The target was a STAS/SEC14 domain-containing protein from Paraglaciecola, and the binder was a 125-residue nanobody, numbered here sequentially along its chain. All structures were predicted and all outcomes were calculated from their interfaces, so nothing here is a measurement of binding.

Target sequence: MNMTKPLDDSPAHFKIRISERLIVVRTKGTWTLQTDMAYLSELGEAMHSMRGNTWAVLVDMRGWVVPETVSSSPFKLKAQLDRRNQKLECWIVDDMEQGNALLPYFQASGIVPKRFLDPTDAIAYLHHAKFVNDKVSFEQLNGLLERD

Starting nanobody: QVQLVETGGGLVQAGGSLRLSCAASGRTFSSYNMAWFRQAPGTEREFVALILRYSVTFYADSVKGRFVISRDNDKNMAYLQMNSLKSEDTAIYYCGAAATRGYENLFSPESYAYWGQGTQVTVSS

The predicted pose of the binder on its target:
Amino acid sequence: MNMTKPLDDSPAHFKIRISERLIVVRTKGTWTLQTDMAYLSELGEAMHSMRGNTWAVLVDMRGWVVPETVSSSPFKLKAQLDRRNQKLECWIVDDMEQGNALLPYFQASGIVPKRFLDPTDAIAYLHHAKFVNDKVSFEQLNGLLERD
Amino acid sequence: QVQLVETGGGLVQAGGSLRLSCAASGRTFSSYNMAWFRQAPGTEREFVALILRYSVTFYADSVKGRFVISRDNDKNMAYLQMNSLKSEDTAIYYCGAAATRGYENLFSPESYAYWGQGTQVTVSS
């Protein structure tokens, strides 16, 4: 039996946190449309709070499964997010094709999500782009995600 | 409890524009997802546009590119800017508010606990 099936009683979920000009996101488990819509609502709130400055997003999507029935849903495909002043989208991924179903949401903004297999490489990239300072580690960002 | 009042309906020539407003009473407007639905005679209430609590929007295919939903949480207002109007847009337009966590049904009128009285939009050819 492979590990794509959730093996515990924890449902699919997400967490979103803000560290200065960076929206830090963790997604995991097998989503339903309800989970995805809840995520879009909270992501939209985080994006709204960033107005008036440039900002970036980091998504750790390892262990995240969005079934085709969710990712190709007419409702999901119609979602429009306000990405004004977003400069970067960085993804920590299980493999370099993860997140392909999300790419259409970025076409209007011109942002091309950048994939990283190693979280340390994603942090280094954000540091060079000046969205995290040199004292921030992946462990510290992960600690933000563990707060309630 | 929230009360909703729509304004801005009226008669307009095909190709014209109207802006509908939905005024909400209550301190927790920013906790509601807001939507516009419409109903023509002899039909069921149909989804037009949805805006989640802040800025994420969704549109019916029939209005995408012509209609723009927006909200101003400071003023407790939701808006529907309707451009390039067509005769098939003639309907009573209703704003609805949903505070539930049942997001997967937000395109269905059953998910909305609060409704305005509706405002008539008539598009003449």
């Amino acid at each position: 039996m492979n590990m794509t099936k959730p093996l515990d009683d924890s449902p699919a979920h997400f967490k979103i946190r803000i560290s200065e000009r960076l929206i830090v996101v963790r997604t995991k488990g097998t989503w339903t449309l309800q989970t995805d819509m809840a995520y879009l609502s909270e992501l939209g709130e985080a994006m709204h709070s960033m107005r008036g400055n440039t900002w970036a997003v980091l998504v750790d999507m390892r262990g995240w499964v969005v079934p085709e029935t969710v990712s190709s849903s007419p409702f999901k495909l119609k979602a429009q997010l306000d990405r004004r002043n977003q400069k970067l989208e960085c993804w920590i991924v299980d493999d370099m094709e993860q997140g392909n179903a999300l790419l259409p949401y970025f076409q209007a903004s011109g942002i091309v999500p950048k994939r990283f297999l190693d979280p340390t490489d994603a942090i280094a990239y954000l540091h060079h782009a000046k969205f995290v300072n040199d004292k921030v580690s992946f462990e510290q960002l992960n600690g933000l995600l563990e707060r309630d | 409890q929230v009360q909703l009042v729509e304004t801005g309906g009226g008669l307009v020539q095909a190709g014209g524009s109207l802006r509908l407003s939905c005024a909400a009473s209550g301190r927790t407007f920013s906790s509601y997802n807001m939507a516009w639905f419409r109903q023509a005679p002899g039909t069921e209430r149909e989804f037009v546009a949805l805006i989640l609590r802040y800025s994420v929007t969704f549109y019916a295919d029939s209005v995408k590119g012509r209609f723009v939903i927006s909200r101003d949480n400071d003023k407790n207002m939701a808006y529907l800017q309707m451009n390039s109007l067509k005769s098939e847009d003639t309907a009573i337009y209703y704003c609805g508010a949903a505070a539930t966590r049942g997001y997967e049904n937000l395109f269905s009128p059953e998910s909305y606990a609060y409704w305005g009285q509706g405002t008539q939009v008539t598009v003449s050819s």

The starting design sat against a mostly helical surface and a neighbouring loop. In CDR2, Leu52 lay against target Leu40 and Ser41, Arg53 formed a salt bridge with Glu45, and Tyr54 rested on Glu45 and His48. Binder Val56 met Leu40 and Leu81, while Phe58 covered Met37, Leu40 and Ala79. Target Gln80 made a main-chain hydrogen bond with Thr57 and also touched Tyr59. Framework Asp61 paired with target Lys78. From CDR3, Tyr103 reached Ala38 and Ser41, and Phe107 reached Met37 and Phe75.

Each round edited the incumbent, the best design up to that point, and was compared with it.

## Round 1

Y54W/F107Y weakened predicted binding. Binder Tyr54 had rested on target Glu45 and His48, and Phe107 on Met37 and Phe75, but the variant could not be placed reliably. The larger indole at 54 or the added hydroxyl at 107 may have fitted poorly; the two effects could not be separated. The starting design stayed.

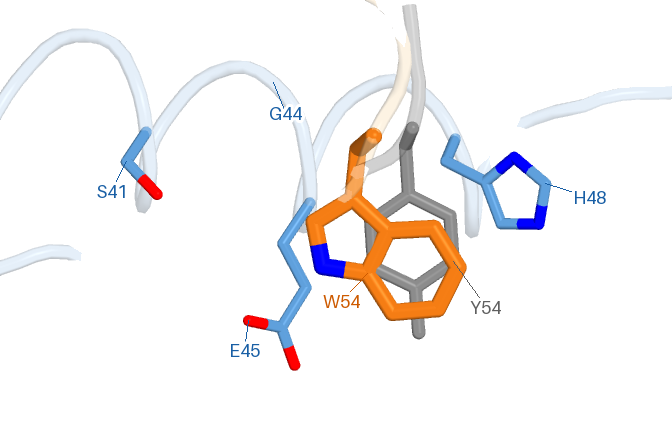
Y54W beside target Ser41, Gly44, Glu45 and His48, with the old side chain gray, the new one orange and target residues blue. Each close-up shows one of several predicted models, with close polar atoms joined by dashes; some don't hold up in repeat predictions, and the text doesn't count them.

## Round 2

With V56I, the modelled interface deteriorated. Val56 in CDR2 had sat against target Leu40 and Leu81, and the isoleucine variant had no dependable docking position. Both side chains are hydrophobic and branched, which suggested that there was little room for an extra carbon. The edit was dropped.

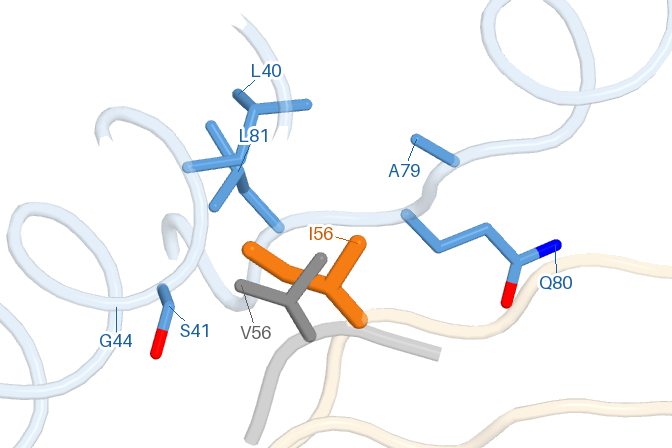
V56I with target Leu40, Ser41, Gly44, Ala79, Gln80 and Leu81.

## Round 3

L52F/Y103F was predicted to strengthen binding. Binder Phe52 kept the leucine's contacts with target Leu40 and Ser41. Where Tyr103 had met Ala38 and Ser41, Phe103 lay against Gln34, Met37 and Ala38, and binder Phe107 exchanged Met37 for Lys78. Nonpolar rings plausibly suited this fairly hydrophobic helix face, though neither edit could be credited alone. The pair became part of the incumbent.

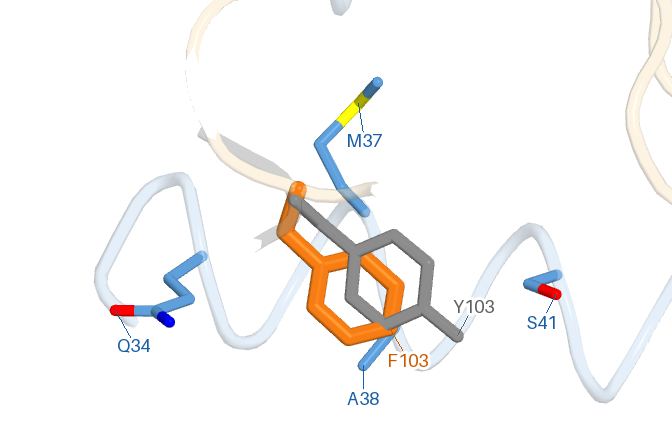
Y103F with target Gln34, Met37, Ala38 and Ser41.

## Round 4

R53K/S55R was strongly disfavored by the calculation. In CDR2, Arg53 had formed the salt bridge to target Glu45, while Ser55 had only grazed Gly44, Gln80 and Asp82. The variant's placement was too uncertain to read new contacts. Lysine keeps the charge but lacks arginine's reach and paired hydrogen bonds, and a long side chain at 55 may have added crowding. Neither edit was kept.

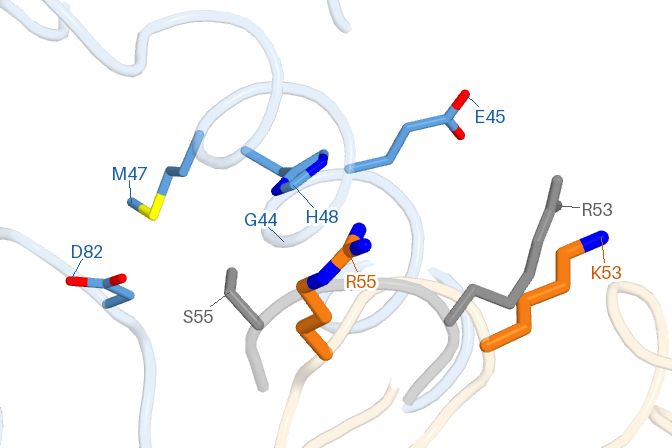
S55R and R53K with target Gly44, Glu45, Met47, His48 and Asp82.

## Round 5

R53K/N105A left the nanobody much less likely to bind, by the model, and was discarded. Again no trustworthy binding geometry emerged. Asn105 in CDR3 had only brushed target Phe75, so the repeated loss of the arginine facing Glu45 was the likelier cause, although R53K was never tested alone.

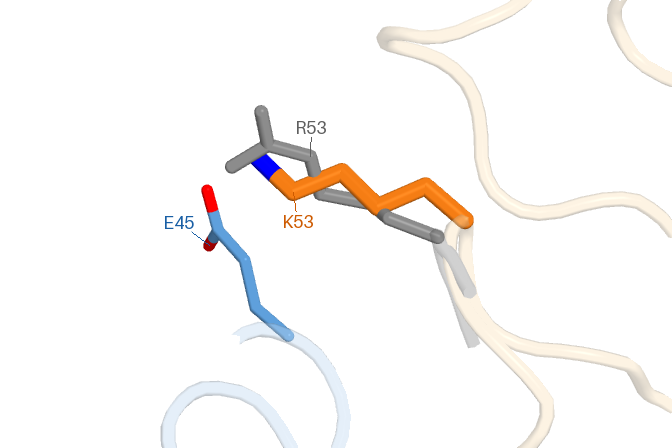
R53K and target Glu45.

## Round 6

Predicted binding was weaker with F103N/L106F, both in CDR3. Asn103 retained target Gln34 but gave up the ring's contacts with Met37 and Ala38. Phe106 had no consistent partner, whereas Leu106 had rested on target Phe75. Reduced hydrophobic contact at either position could have explained the decline, and the incumbent stood.

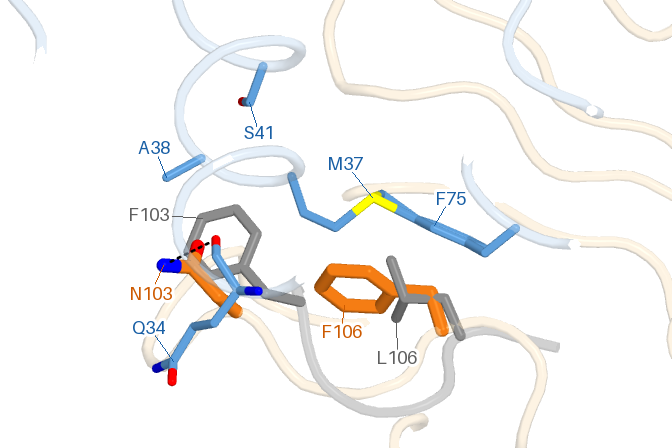
F103N and L106F with target Gln34, Met37, Ala38, Ser41 and Phe75.

## Round 7

F107D greatly improved the modelled interface. The CDR3 phenylalanine had touched target Pro74, Phe75 and Lys78, while the aspartate touched only Phe75. The gains appeared elsewhere: binder Leu50 reached Phe75, and Arg101 and Phe103 formed backbone hydrogen bonds to target Gln34. Removing the bulky ring may have let the nanobody settle more closely. A negative charge near Lys78 might also have helped, but Asp107 showed no salt bridge. The edit was carried forward.

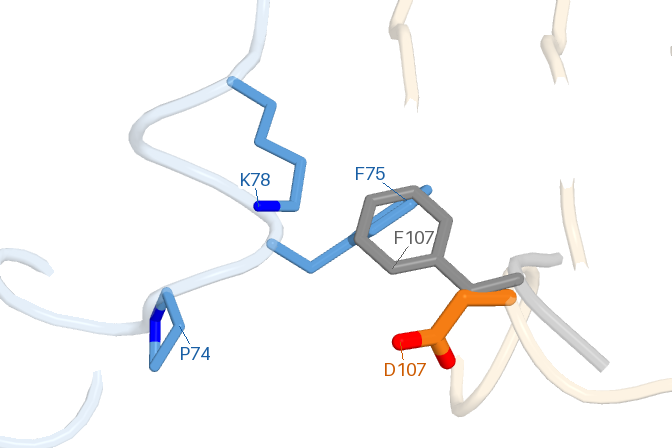
F107D with target Pro74, Phe75 and Lys78.

## Round 8

S108L left predicted binding essentially unchanged. Neither side chain at this CDR3 position engaged the target consistently, so the added hydrophobic surface apparently had nothing to cover. Binder Glu104 gained a backbone hydrogen bond to target Gln34 without evident benefit, and Ser108 stayed.

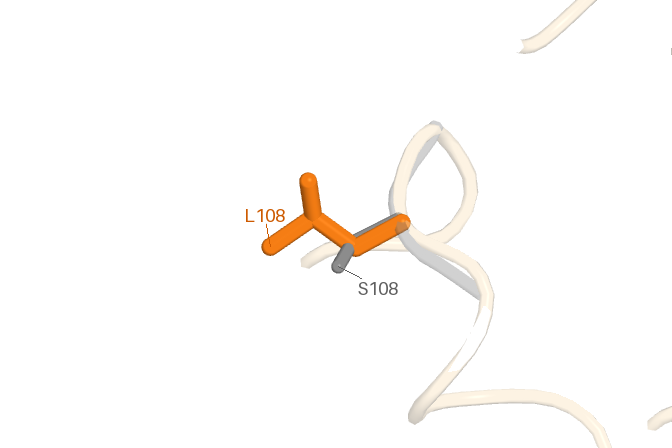
S108L, with no target residue near enough to be drawn.

## Round 9

The modelled interface deteriorated sharply with G102R/L106F. Binder Gly102 had lightly touched target Gln34, and Arg102 found no stable partner. Phe106 kept the contact with Phe75 this time, but binder Phe103 lost both its hydrogen bond and its packing with Gln34. The long arginine may have displaced CDR3, although L106F had now appeared in two disfavored variants and could have contributed. Both were set aside.

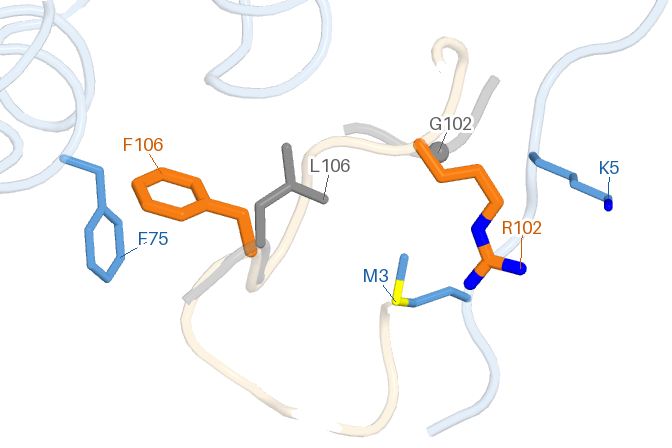
L106F and G102R with target Met3, Lys5 and Phe75, the old binder overlaid on the new pose.

## Round 10

The calculation was indifferent to T57I. Ile57 in CDR2 preserved the hydrogen bond to target Gln80, as expected for a bond between main chains. Binder Val56 regained target Leu40, while Arg101 lost its hydrogen bond to Gln34. The incumbent kept Thr57.

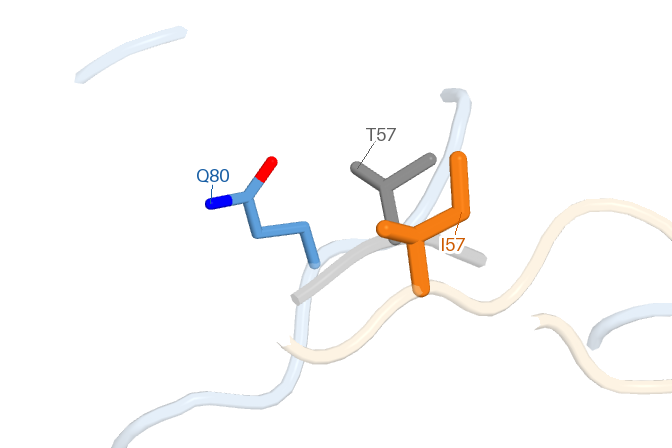
T57I and target Gln80.

## Round 11

G102N/E110S was favored by the calculation and gave a new incumbent. Asn102 lacked even the glycine's glancing contact with target Gln34, and position 110 had no persistent contact before or after. The contacts therefore did not explain the gain. A change in CDR3 shape or the removal of a negative charge could have been responsible.

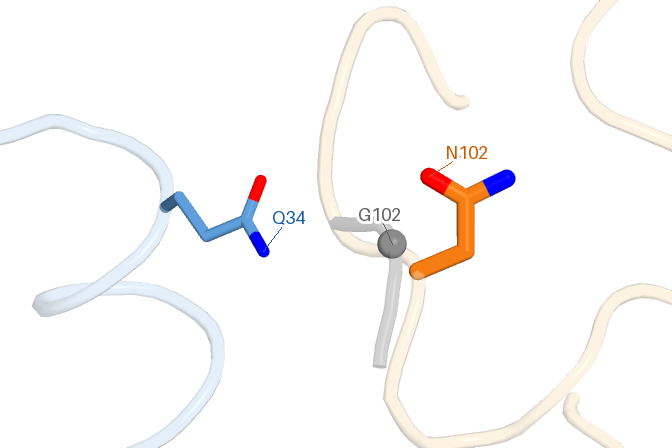
G102N and target Gln34.

## Round 12

T57I/S108L made the design about as likely to bind as before, by the model. Binder Ile57 held the main-chain bond to target Gln80, and Leu108 again found no lasting contact. Edits that had been neutral separately were neutral together, and neither was adopted.

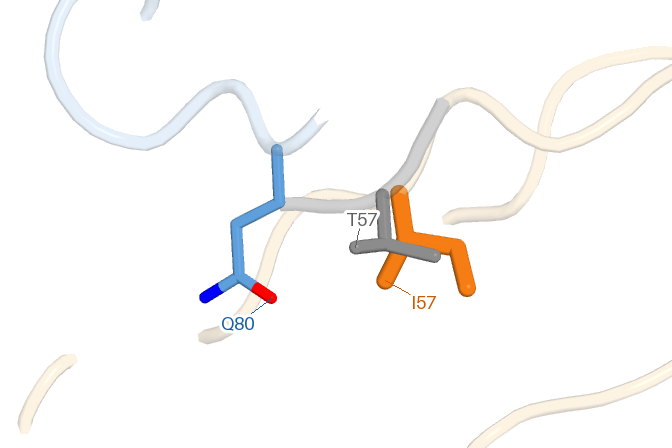
T57I shown with target Gln80.

## Round 13

With T57I/T100V, the modelled interface held level. The bond from binder position 57 to target Gln80 persisted, and neither threonine nor valine at CDR3 position 100 made steady contact. Binder Phe52 lost Met37 and Arg101 lost its bond to Gln34, suggesting that these particular contacts were expendable. The incumbent was retained.

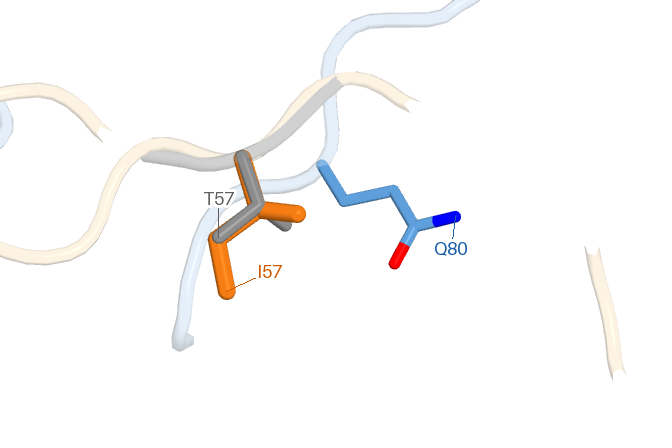
T57I next to target Gln80.

## Round 14

F58L/E104D was predicted to weaken binding substantially. In CDR2, Phe58 had spanned target Met37, Phe75, Lys78 and Ala79. Leucine no longer reached Met37, and binder Phe52 also lost Leu40. Position 104 only skimmed Gln34 with either acid, so the missing ring, which had bridged separate stretches of the target, was the more probable cause. The pair was not kept.

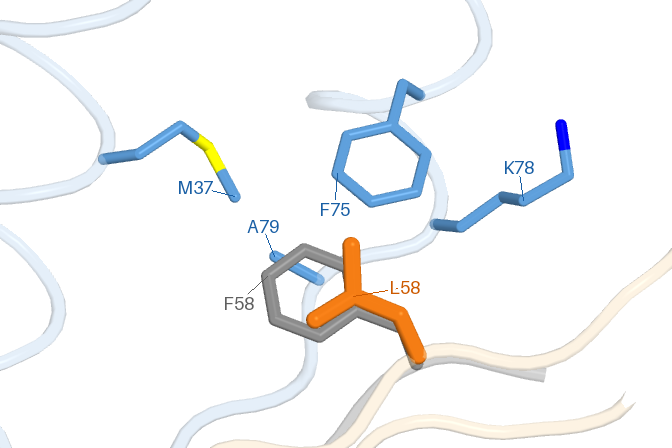
F58L with target Met37, Phe75, Lys78 and Ala79.

## Round 15

Y54F/R101P had no appreciable effect on predicted binding. Binder Phe54 lay against target Glu45 and His48 as tyrosine had, suggesting that the hydroxyl was dispensable. Pro101 kept the backbone hydrogen bond to Gln34, presumably through its carbonyl, since proline has no amide hydrogen. The incumbent remained.

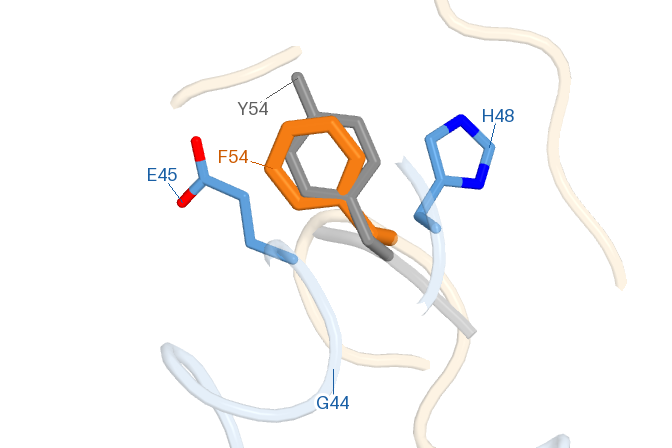
Y54F with target Gly44, Glu45 and His48.

## The final design

The best design came from round 11 and carried L52F, G102N, Y103F, F107D and E110S. Its interface was modelled with confidence, and its predicted binding was far stronger than at the start.

Final nanobody: QVQLVETGGGLVQAGGSLRLSCAASGRTFSSYNMAWFRQAPGTEREFVALIFRYSVTFYADSVKGRFVISRDNDKNMAYLQMNSLKSEDTAIYYCGAAATRNFENLDSPSSYAYWGQGTQVTVSS

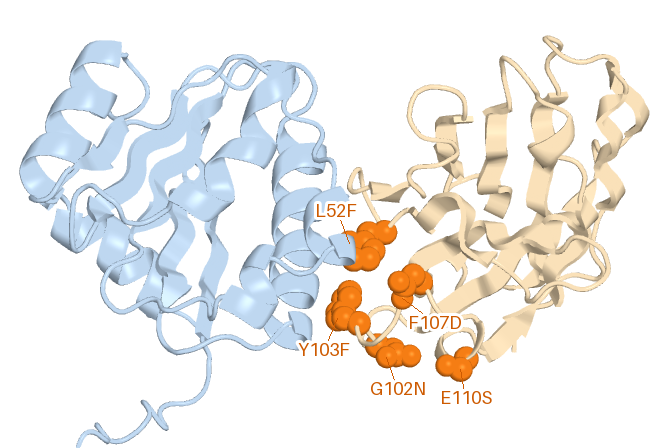
The final complex, with the target pale blue, the binder pale orange and side chains that differ from the start as orange spheres.

## What the target wanted

The predictions favored nonpolar aromatic rings at binder positions 52, 58 and 103, covering the target helix around Met37, Ala38, Leu40 and Ser41. Target Phe75 was surrounded by binder Phe47, Leu50, Phe58, Leu106 and Asp107. At 107, a small acidic side chain was much preferred to phenylalanine, the clearest gain from a single edit.

The favored design also kept Arg53 paired with target Glu45, Asp61 paired with Lys78, and a ring at 54 against His48, where tyrosine and phenylalanine both served. Hydrogen bonds to Gln80 and Gln34 used the binder's backbone, and side chains at 57 and 101 tolerated change, as did those at 100 and 108, which lacked steady contacts. Asn102 and Ser110 were favored together for reasons that remained unclear.

The calculation argued against enlarging Val56 to isoleucine. On the less certain evidence of paired edits, it also argued against lysine at 53, smaller side chains at 58 or 103, and bulkier choices such as Trp54, Arg55, Arg102, Phe106 and Tyr107.